Tuning a nanobody against a bacterial MutS-like domain protein

The target is a bacterial protein annotated as containing a DNA mismatch repair MutS-like N-terminal domain: MTIAEKIEYATDKKIVTFFKEGLFYKCYNEDAMVFVQKIKEYKVSSKFIKSIGAEVLSLGFPVSEVEKGNLSMANVSEKIGAKAFEENEGNIVFSLTDINIKKDYATWKKSKQEEIIETVKEPTILYQHQPTMVDIVSMIKNFDLANSTPMQGLSFIQQLKLEAQKIEEYNGNI

The starting binder is a nanobody: DVQLVESGGGLVQPGGSLRLSCAASESIFRYSDAAWYRQGPGEQRELVAVINNNGQAAYADSVKGRFTISRDNAKNMVYLLMSNLRPEDTAVYYCNRWDDGPWGQGTQVTVSS

The predicted pose of the binder on its target:
Amino acid sequence: MTIAEKIEYATDKKIVTFFKEGLFYKCYNEDAMVFVQKIKEYKVSSKFIKSIGAEVLSLGFPVSEVEKGNLSMANVSEKIGAKAFEENEGNIVFSLTDINIKKDYATWKKSKQEEIIETVKEPTILYQHQPTMVDIVSMIKNFDLANSTPMQGLSFIQQLKLEAQKIEEYNGNI
Amino acid sequence: DVQLVESGGGLVQPGGSLRLSCAASESIFRYSDAAWYRQGPGEQRELVAVINNNGQAAYADSVKGRFTISRDNAKNMVYLLMSNLRPEDTAVYYCNRWDDGPWGQGTQVTVSS
Repeated sequence: MTIAEKIEYATDKKIVTFFKEGLFYKCYNEDAMVFVQKIKEYKVSSKFIKSIGAEVLSLGFPVSEVEKGNLSMANVSEKIGAKAFEENEGNIVFSLTDINIKKDYATWKKSKQEEIIETVKEPTILYQHQPTMVDIVSMIKNFDLANSTPMQGLSFIQQLKLEAQKIEEYNGNI
Repeated sequence: DVQLVESGGGLVQPGGSLRLSCAASESIFRYSDAAWYRQGPGEQRELVAVINNNGQAAYADSVKGRFTISRDNAKNMVYLLMSNLRPEDTAVYYCNRWDDGPWGQGTQVTVSS
């Protein structure tokens, strides 16, 4: 499913969907609000999606949380007032008894967007290009000199020089 | 625009370890999931590890038990500790906010037998 199709599923419907996306389940927009308010207070992620032309709110959690029973389908159904749930192409779909659980979304979304905007307005983090001396030490310790050819050794030294120069350039710009 | 810079790659022998680092130009990781991907020669980019805002992580089966993803939101950094490296781990490694682009240049990891 495209991201636009997933958002449509999450909008103004008597369902809550956990979309299986790789190693995680994800829920979007209204369903993310329901998750936070009824199941567990997770931090909500936000990303502007160009194909939709809007900010999309979401949260994700490992598939293993369901498999381990930490987020059992019976417990989730009880907390959100679902009358049934089913697996559909790896996704989990809960059928709600009442759509009123989603009624506060507009207010909740505004609050979350304001919270995210405040975070983005924090002083610009100085871009932390991160080669550090610890990284260089680790590279040296992991290099197997005894089983390397002279050319591999030279290439490694060249890589060390590049990393050291990045550290010097970054510190010189601070 | 958000810039992502991966680092920490290099040439390492089988069984070796590396720690990859990802820096972002903005505080994006504080309110988003983070992931590491890799792309081997002639292969498609594949998901390696993912970590959510609450610190819960998941891994591809091929790296489970050997790699550890972590994050430092105060420094706006995401890490991948790779242990017991194998030749099959040779790839360009990329970090991202879980979803598609923008992508950084990546960092090359080469595990030579």

Numbering runs sequentially along each chain, without an antibody scheme. Nothing here is measured in a lab: every structure and outcome is a computed prediction.

The site centers on the target's Leu23 and Phe24, which meet the binder's Leu47, Val50, Asn52 and Ala58. Around them lie the target's Glu21, Lys26 and Lys47, facing CDR3, Tyr42 and Lys43, facing CDR2, and a helix bearing Thr119, facing CDR1. Each mutant is compared with the parent, the best design so far.

The first mutant combines A58F and Y59H in CDR2, and it underperforms in silico. In the parent, the binder's Ala58 rests against the target's Leu23 and Phe24, while its neighbor Tyr59 only grazes Leu23. The mutant has no reliable docked position. A phenyl ring may be too large for the space a methyl group fills, although either substitution could be responsible.

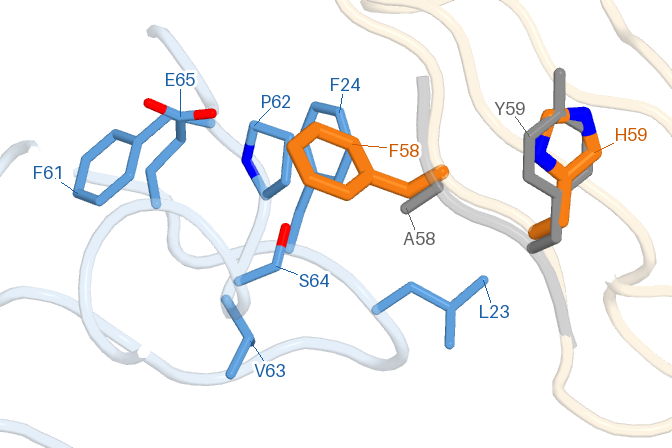
A58F and Y59H are overlaid on the parent's pose near the target's Leu23, Phe24 and Pro62, with old side chains gray, new ones orange and target residues blue. In every panel, a dashed line is a polar contact in that particular model; the text goes by what most predictions agree on, which may be fewer bonds.

With R30K in CDR1 and G101N in CDR3, the predicted effect is neutral. The binder's Lys30 keeps the charge of arginine and its light touch on the target's Thr119, and also brushes Glu122. Asn101 just reaches the target's Lys47, where glycine had no steady partner. The binder shifts and its Asp1 pairs with the target's Lys50, but these peripheral changes bring no net gain, and the parent stays.

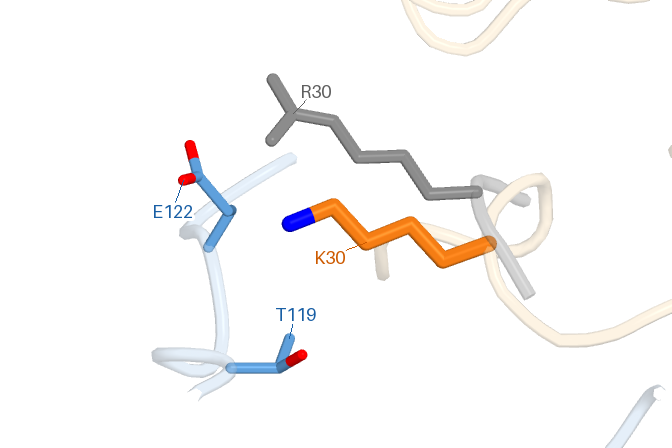
R30K is shown with the target's Thr119 and Glu122.

The CDR2 substitution N53G is predicted to bind much more tightly. The binder's Asn53 lay against the target's Lys43 and hydrogen-bonded to Ser45, whereas glycine keeps only a faint contact with Lys43. As the binder resettles, its Tyr31 gives up a backbone hydrogen bond to the target's Ser46, and its Asp33 comes to rest on Phe24. Lost hydrogen bonds would not normally help, so the likely explanation is that removing the side chain relieves crowding or lets the loop adopt a better shape. This mutant becomes the parent.

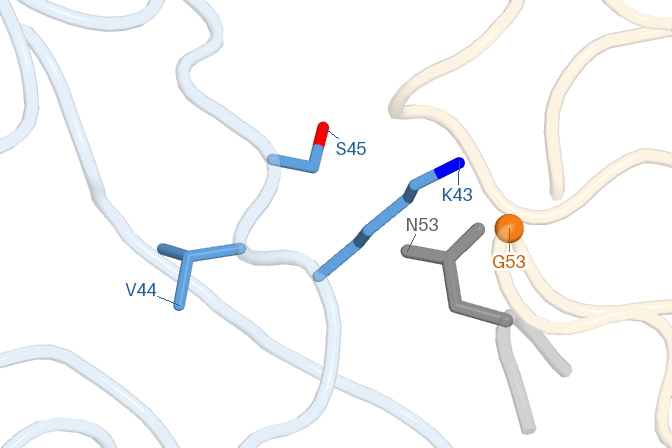
N53G is shown beside the target's Lys43, Val44 and Ser45.

W98F, in CDR3, leaves predicted binding about where it was. The binder's Trp98 lies against the target's Glu21 and Lys26. After a shift in pose, phenylalanine covers both and also meets Phe24. The smaller ring appears to be an adequate replacement here, but the parent retains tryptophan.

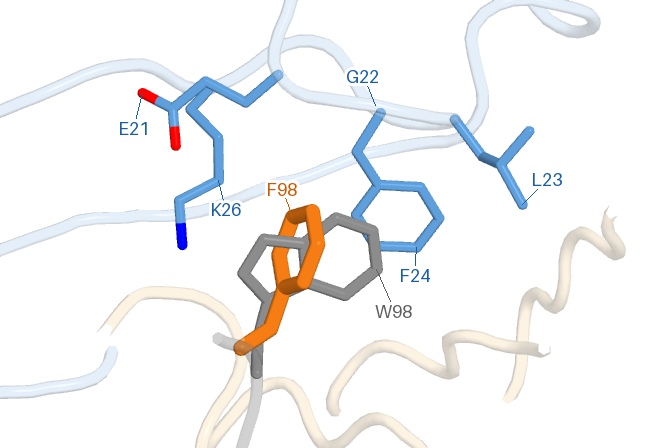
W98F is shown with the target's Glu21, Phe24 and Lys26.

For S32G in CDR1, the predicted effect is negligible. Serine and glycine both make only marginal contact with the target's Ser45, suggesting that the binder's hydroxyl contributes little. A change in pose brings the binder's Arg30 against the target's Thr119 without a clear benefit, so the parent is unchanged.

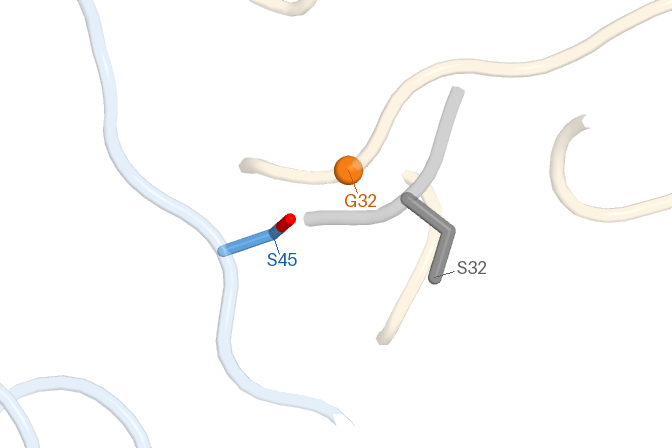
S32G is shown next to the target's Ser45.

At the same position, S32K is predicted to bind far more weakly. Serine's slight contact with the target's Ser45 gives way to a complex that cannot be modelled with confidence. Since serine and glycine are both tolerated, the position probably has little room for a long side chain, or suits a positive charge poorly because the target's Lys43 and Lys47 lie along the same stretch.

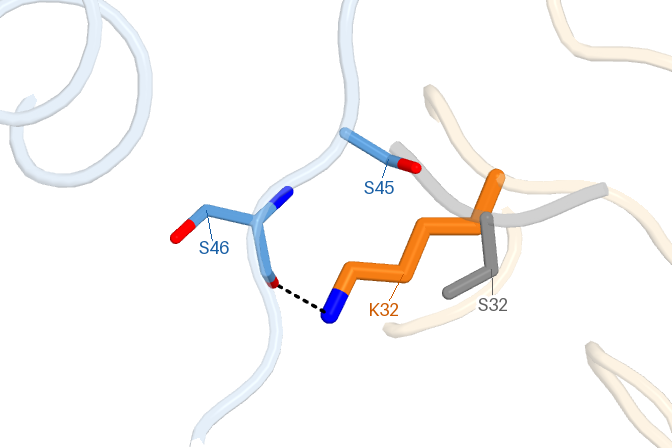
S32K is shown near the target's Ser45 and Ser46.

Pairing Y31N in CDR1 with Q56F in CDR2 has a strongly negative predicted effect. The binder's Tyr31 spans the target's Lys43, Ile116 and Thr119, hydrogen-bonding to the last. The binder's Gln56 lies against the target's Tyr42 and Pro62 and hydrogen-bonds to Tyr42. Asparagine lacks tyrosine's broad surface and phenylalanine lacks glutamine's polar tip, so either could explain why no dependable pose remains.

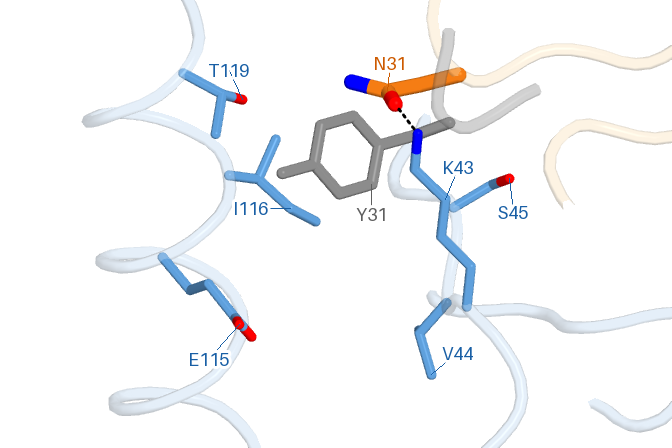
Y31N is shown with the target's Lys43, Ile116 and Thr119.

When Y31N is combined with A58Y, the mutant underperforms by a wide margin in silico. It removes the binder's ring from the target's Lys43, Ile116 and Thr119, and places a new one where alanine fitted against Leu23 and Phe24. The docking is again uncertain. Both Y31N and an aromatic residue at 58 have now appeared in two unfavorable mutants, which casts suspicion on each without isolating either.

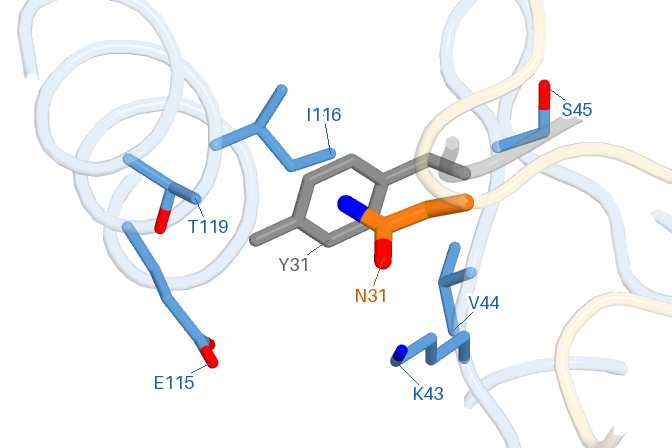
Y31N is overlaid on the parent's pose beside the target's Lys43, Ile116 and Thr119.

The mutant carrying N54E and W98R is predicted to bind much more weakly. In CDR2, the binder's Asn54 sits against the target's Tyr42 and Lys43 and hydrogen-bonds to the Lys43 backbone. Glutamate is longer and has no side-chain hydrogen bond donor, while arginine at 98 replaces an aromatic ring with a positive charge near the target's Lys26. The new charges might seem to complement the target's Lys43 and Glu21, yet no credible complex emerges.

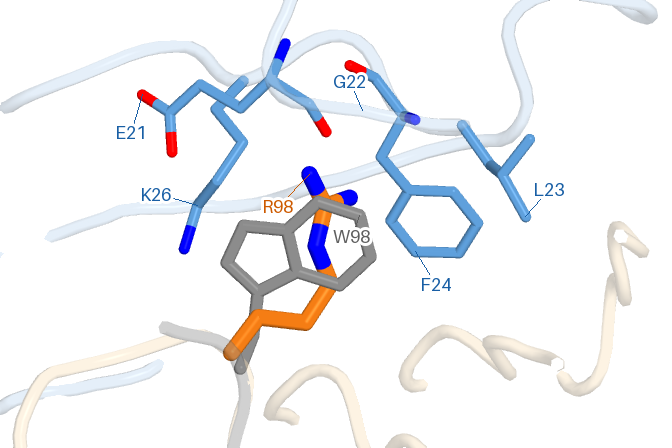
W98R is overlaid on the parent's pose near the target's Glu21, Phe24 and Lys26.

For I51W in CDR2 with D100Q in CDR3, the predicted effect is sharply negative. The binder's Asp100 forms a salt bridge with the target's Lys47, which neutral glutamine cannot maintain. Ile51 hardly contacts the target's Phe24, but this position usually points into the nanobody's core, where tryptophan could distort the loop. The mutant finds no convincing pose, and the two possible causes cannot be separated.

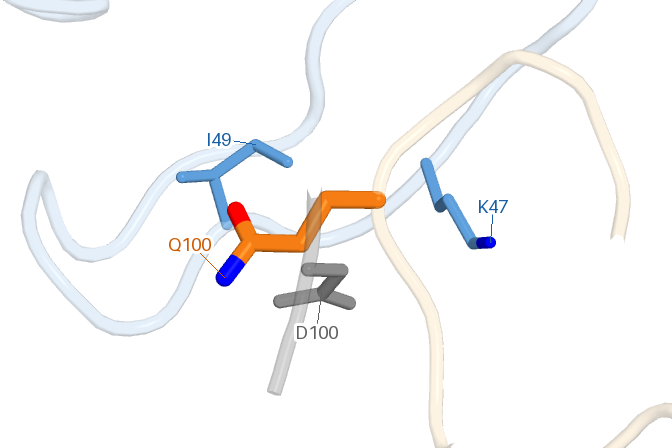
D100Q is shown with the target's Lys47 and Ile49.

N54W together with W98Y also underperforms heavily in silico, leaving the binder's placement unresolved. Tryptophan at 54 puts a bulky ring where the binder's compact amide bonded to the backbone of the target's Lys43. Tyrosine at 98 stays aromatic beside the target's Glu21 and Lys26. Because phenylalanine is tolerated there, N54W is the likelier cause, though tyrosine's hydroxyl could also interfere.

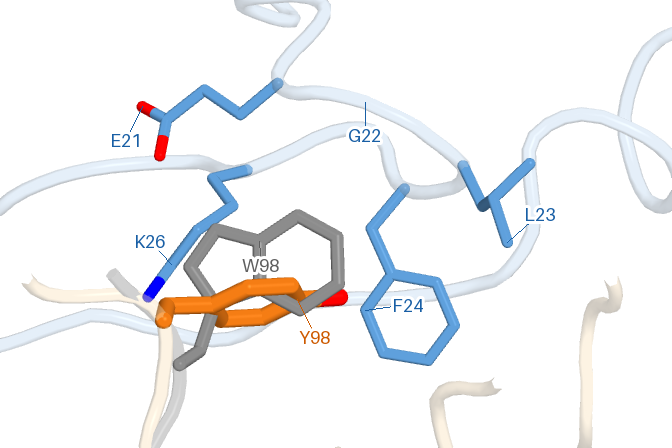
W98Y is overlaid on the parent's pose near the target's Glu21, Phe24 and Lys26.

Combining I51E with the CDR3 substitution R97D gives a negative predicted effect. The binder's Arg97 lay against the target's Lys47, and aspartate turns that meeting of like charges into a salt bridge. However, the pose moves, the binder's Asp100 loses its own bridge to Lys47, and its Gln56 no longer rests on the target's Tyr42. Glu51 skims the target's Phe24 as isoleucine did, and may bury a charge in the nanobody. A new salt bridge can simply displace an existing one.

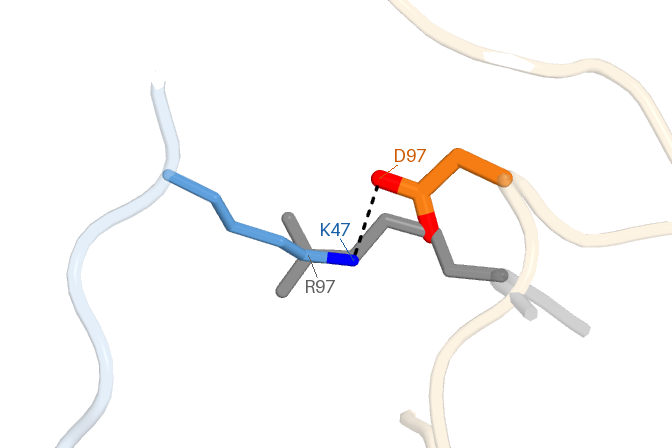
R97D is shown with the target's Lys47.

The mutant with S32G and A58G outperforms the parent in silico. The binder's Gly32 remains just within reach of the target's Ser45, while Gly58 trades alanine's packing on Leu23 and Phe24 for light contact with Leu23, Pro62 and Ser64. In the adjusted pose, the binder's Leu47 reaches the target's Gly22 and its Arg30 meets Thr119. The binder's Arg19 loses a salt bridge to the target's Asp135, and its Tyr31 leaves Ile116.

S32G alone was neutral in this same parent, so the gain points to A58G, alone or in concert with it. Removing the methyl group plausibly lets the surfaces settle together, consistent with the poor showing of mutants with rings at 58. Both substitutions enter the parent.

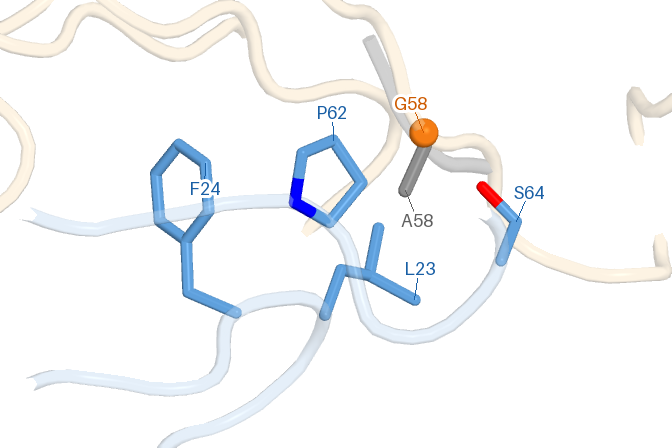
A58G is shown with the target's Leu23, Phe24, Pro62 and Ser64.

With N52D and Y59H in CDR2, predicted binding becomes far weaker. The binder's Asn52 lies on the target's Phe24 and hydrogen-bonds to the backbone of Gly60. Aspartate has nearly the same shape but cannot donate that bond, and it brings a charge against an aromatic ring. This could explain the absence of a trustworthy pose. Tyr59 only skirts the target's Leu23, but Y59H was also in an earlier unfavorable mutant and may contribute.

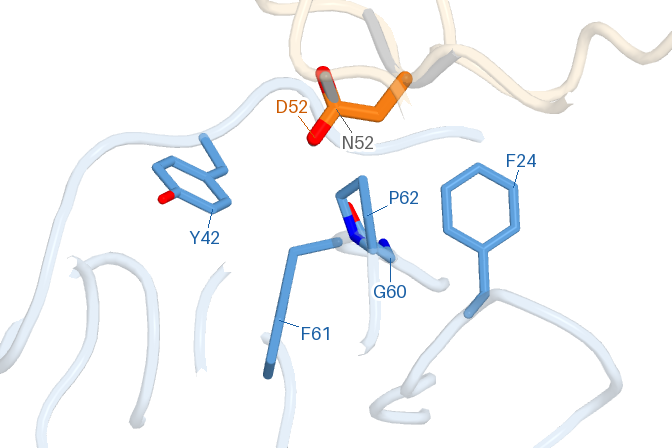
N52D is overlaid on the parent's pose near the target's Phe24 and Gly60.

For G55D in CDR2 with W98F, the predicted effect is positive. Neither glycine nor aspartate at 55 has a lasting contact with the target. In this parent, the binder's Trp98 hydrogen-bonds to the target's Glu21 and lies against Glu21, Gly22, Phe24 and Lys26. Phenylalanine retains only the packing on Glu21 and Phe24, and the binder's Arg30 slips off the target's Thr119 as the pose changes. These contacts do not explain the gain. W98F was neutral in an earlier parent, so Asp55 may help through loop shape or overall charge, but it is not tested alone. Both substitutions are carried forward.

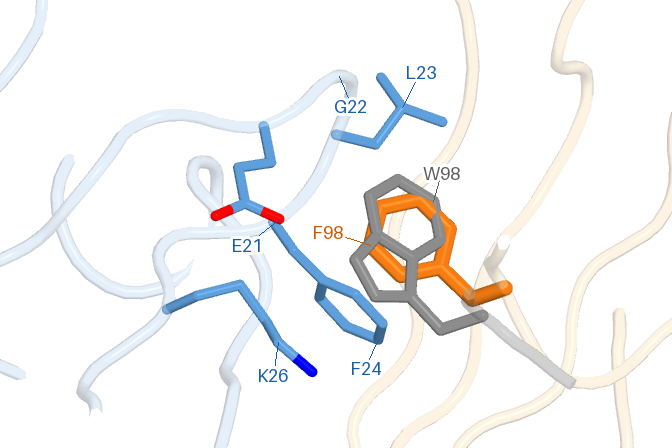
W98F is shown with the target's Glu21, Gly22, Phe24 and Lys26.

G53W with Y59V is predicted to bind far more weakly, and no well-defined complex results. The binder's Gly53 sits at the edge of the target's Lys43, and tryptophan probably overfills a place where even asparagine was less favorable than glycine. Valine also removes the binder's Tyr59 ring, which lightly touched the target's Leu23, and may share responsibility.

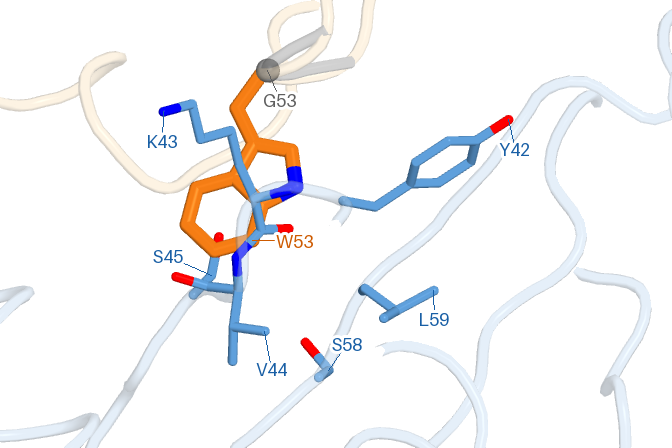
G53W is overlaid on the parent's pose near the target's Tyr42, Lys43 and Ser45.

The best design overall carries S32G, N53G, G55D, A58G and W98F. It has a confidently modelled interface and is predicted to bind much more tightly than the starting nanobody.

Its sequence is: DVQLVESGGGLVQPGGSLRLSCAASESIFRYGDAAWYRQGPGEQRELVAVINGNDQAGYADSVKGRFTISRDNAKNMVYLLMSNLRPEDTAVYYCNRFDDGPWGQGTQVTVSS

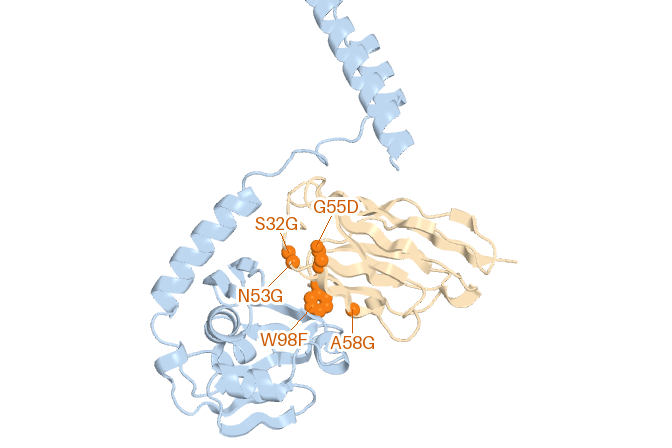
The final complex is shown with the target pale blue, the binder pale orange and the side chains that differ from the start as orange spheres.

Against this target, the predictions favor covering Leu23 and Phe24 with the binder's nonpolar Leu47 and Val50, and placing phenylalanine or tryptophan at 98 beside the target's Glu21. The binder's Tyr31 supplies another ring against the target's Lys43 and Thr119. In CDR2, the favored design keeps neutral amides: Asn52 and Asn54 bond to the target's backbone at Gly60 and Lys43, and Gln56 bonds to its Tyr42 and Glu65. Acidic residues answer the target's lysines, with the binder's Asp33 pairing with Lys26, and Asp99 and Asp100 with Lys47.

The predictions also favor minimal bulk, with glycine at binder position 53 most clearly, glycine at 58 probably, and glycine or serine at 32. They disfavor lysine at 32. On the less certain evidence of paired substitutions, they also argue against large rings at 53, 54 and 58, charges at 52, 54 and 98, and replacing Tyr31, Ile51 or Tyr59.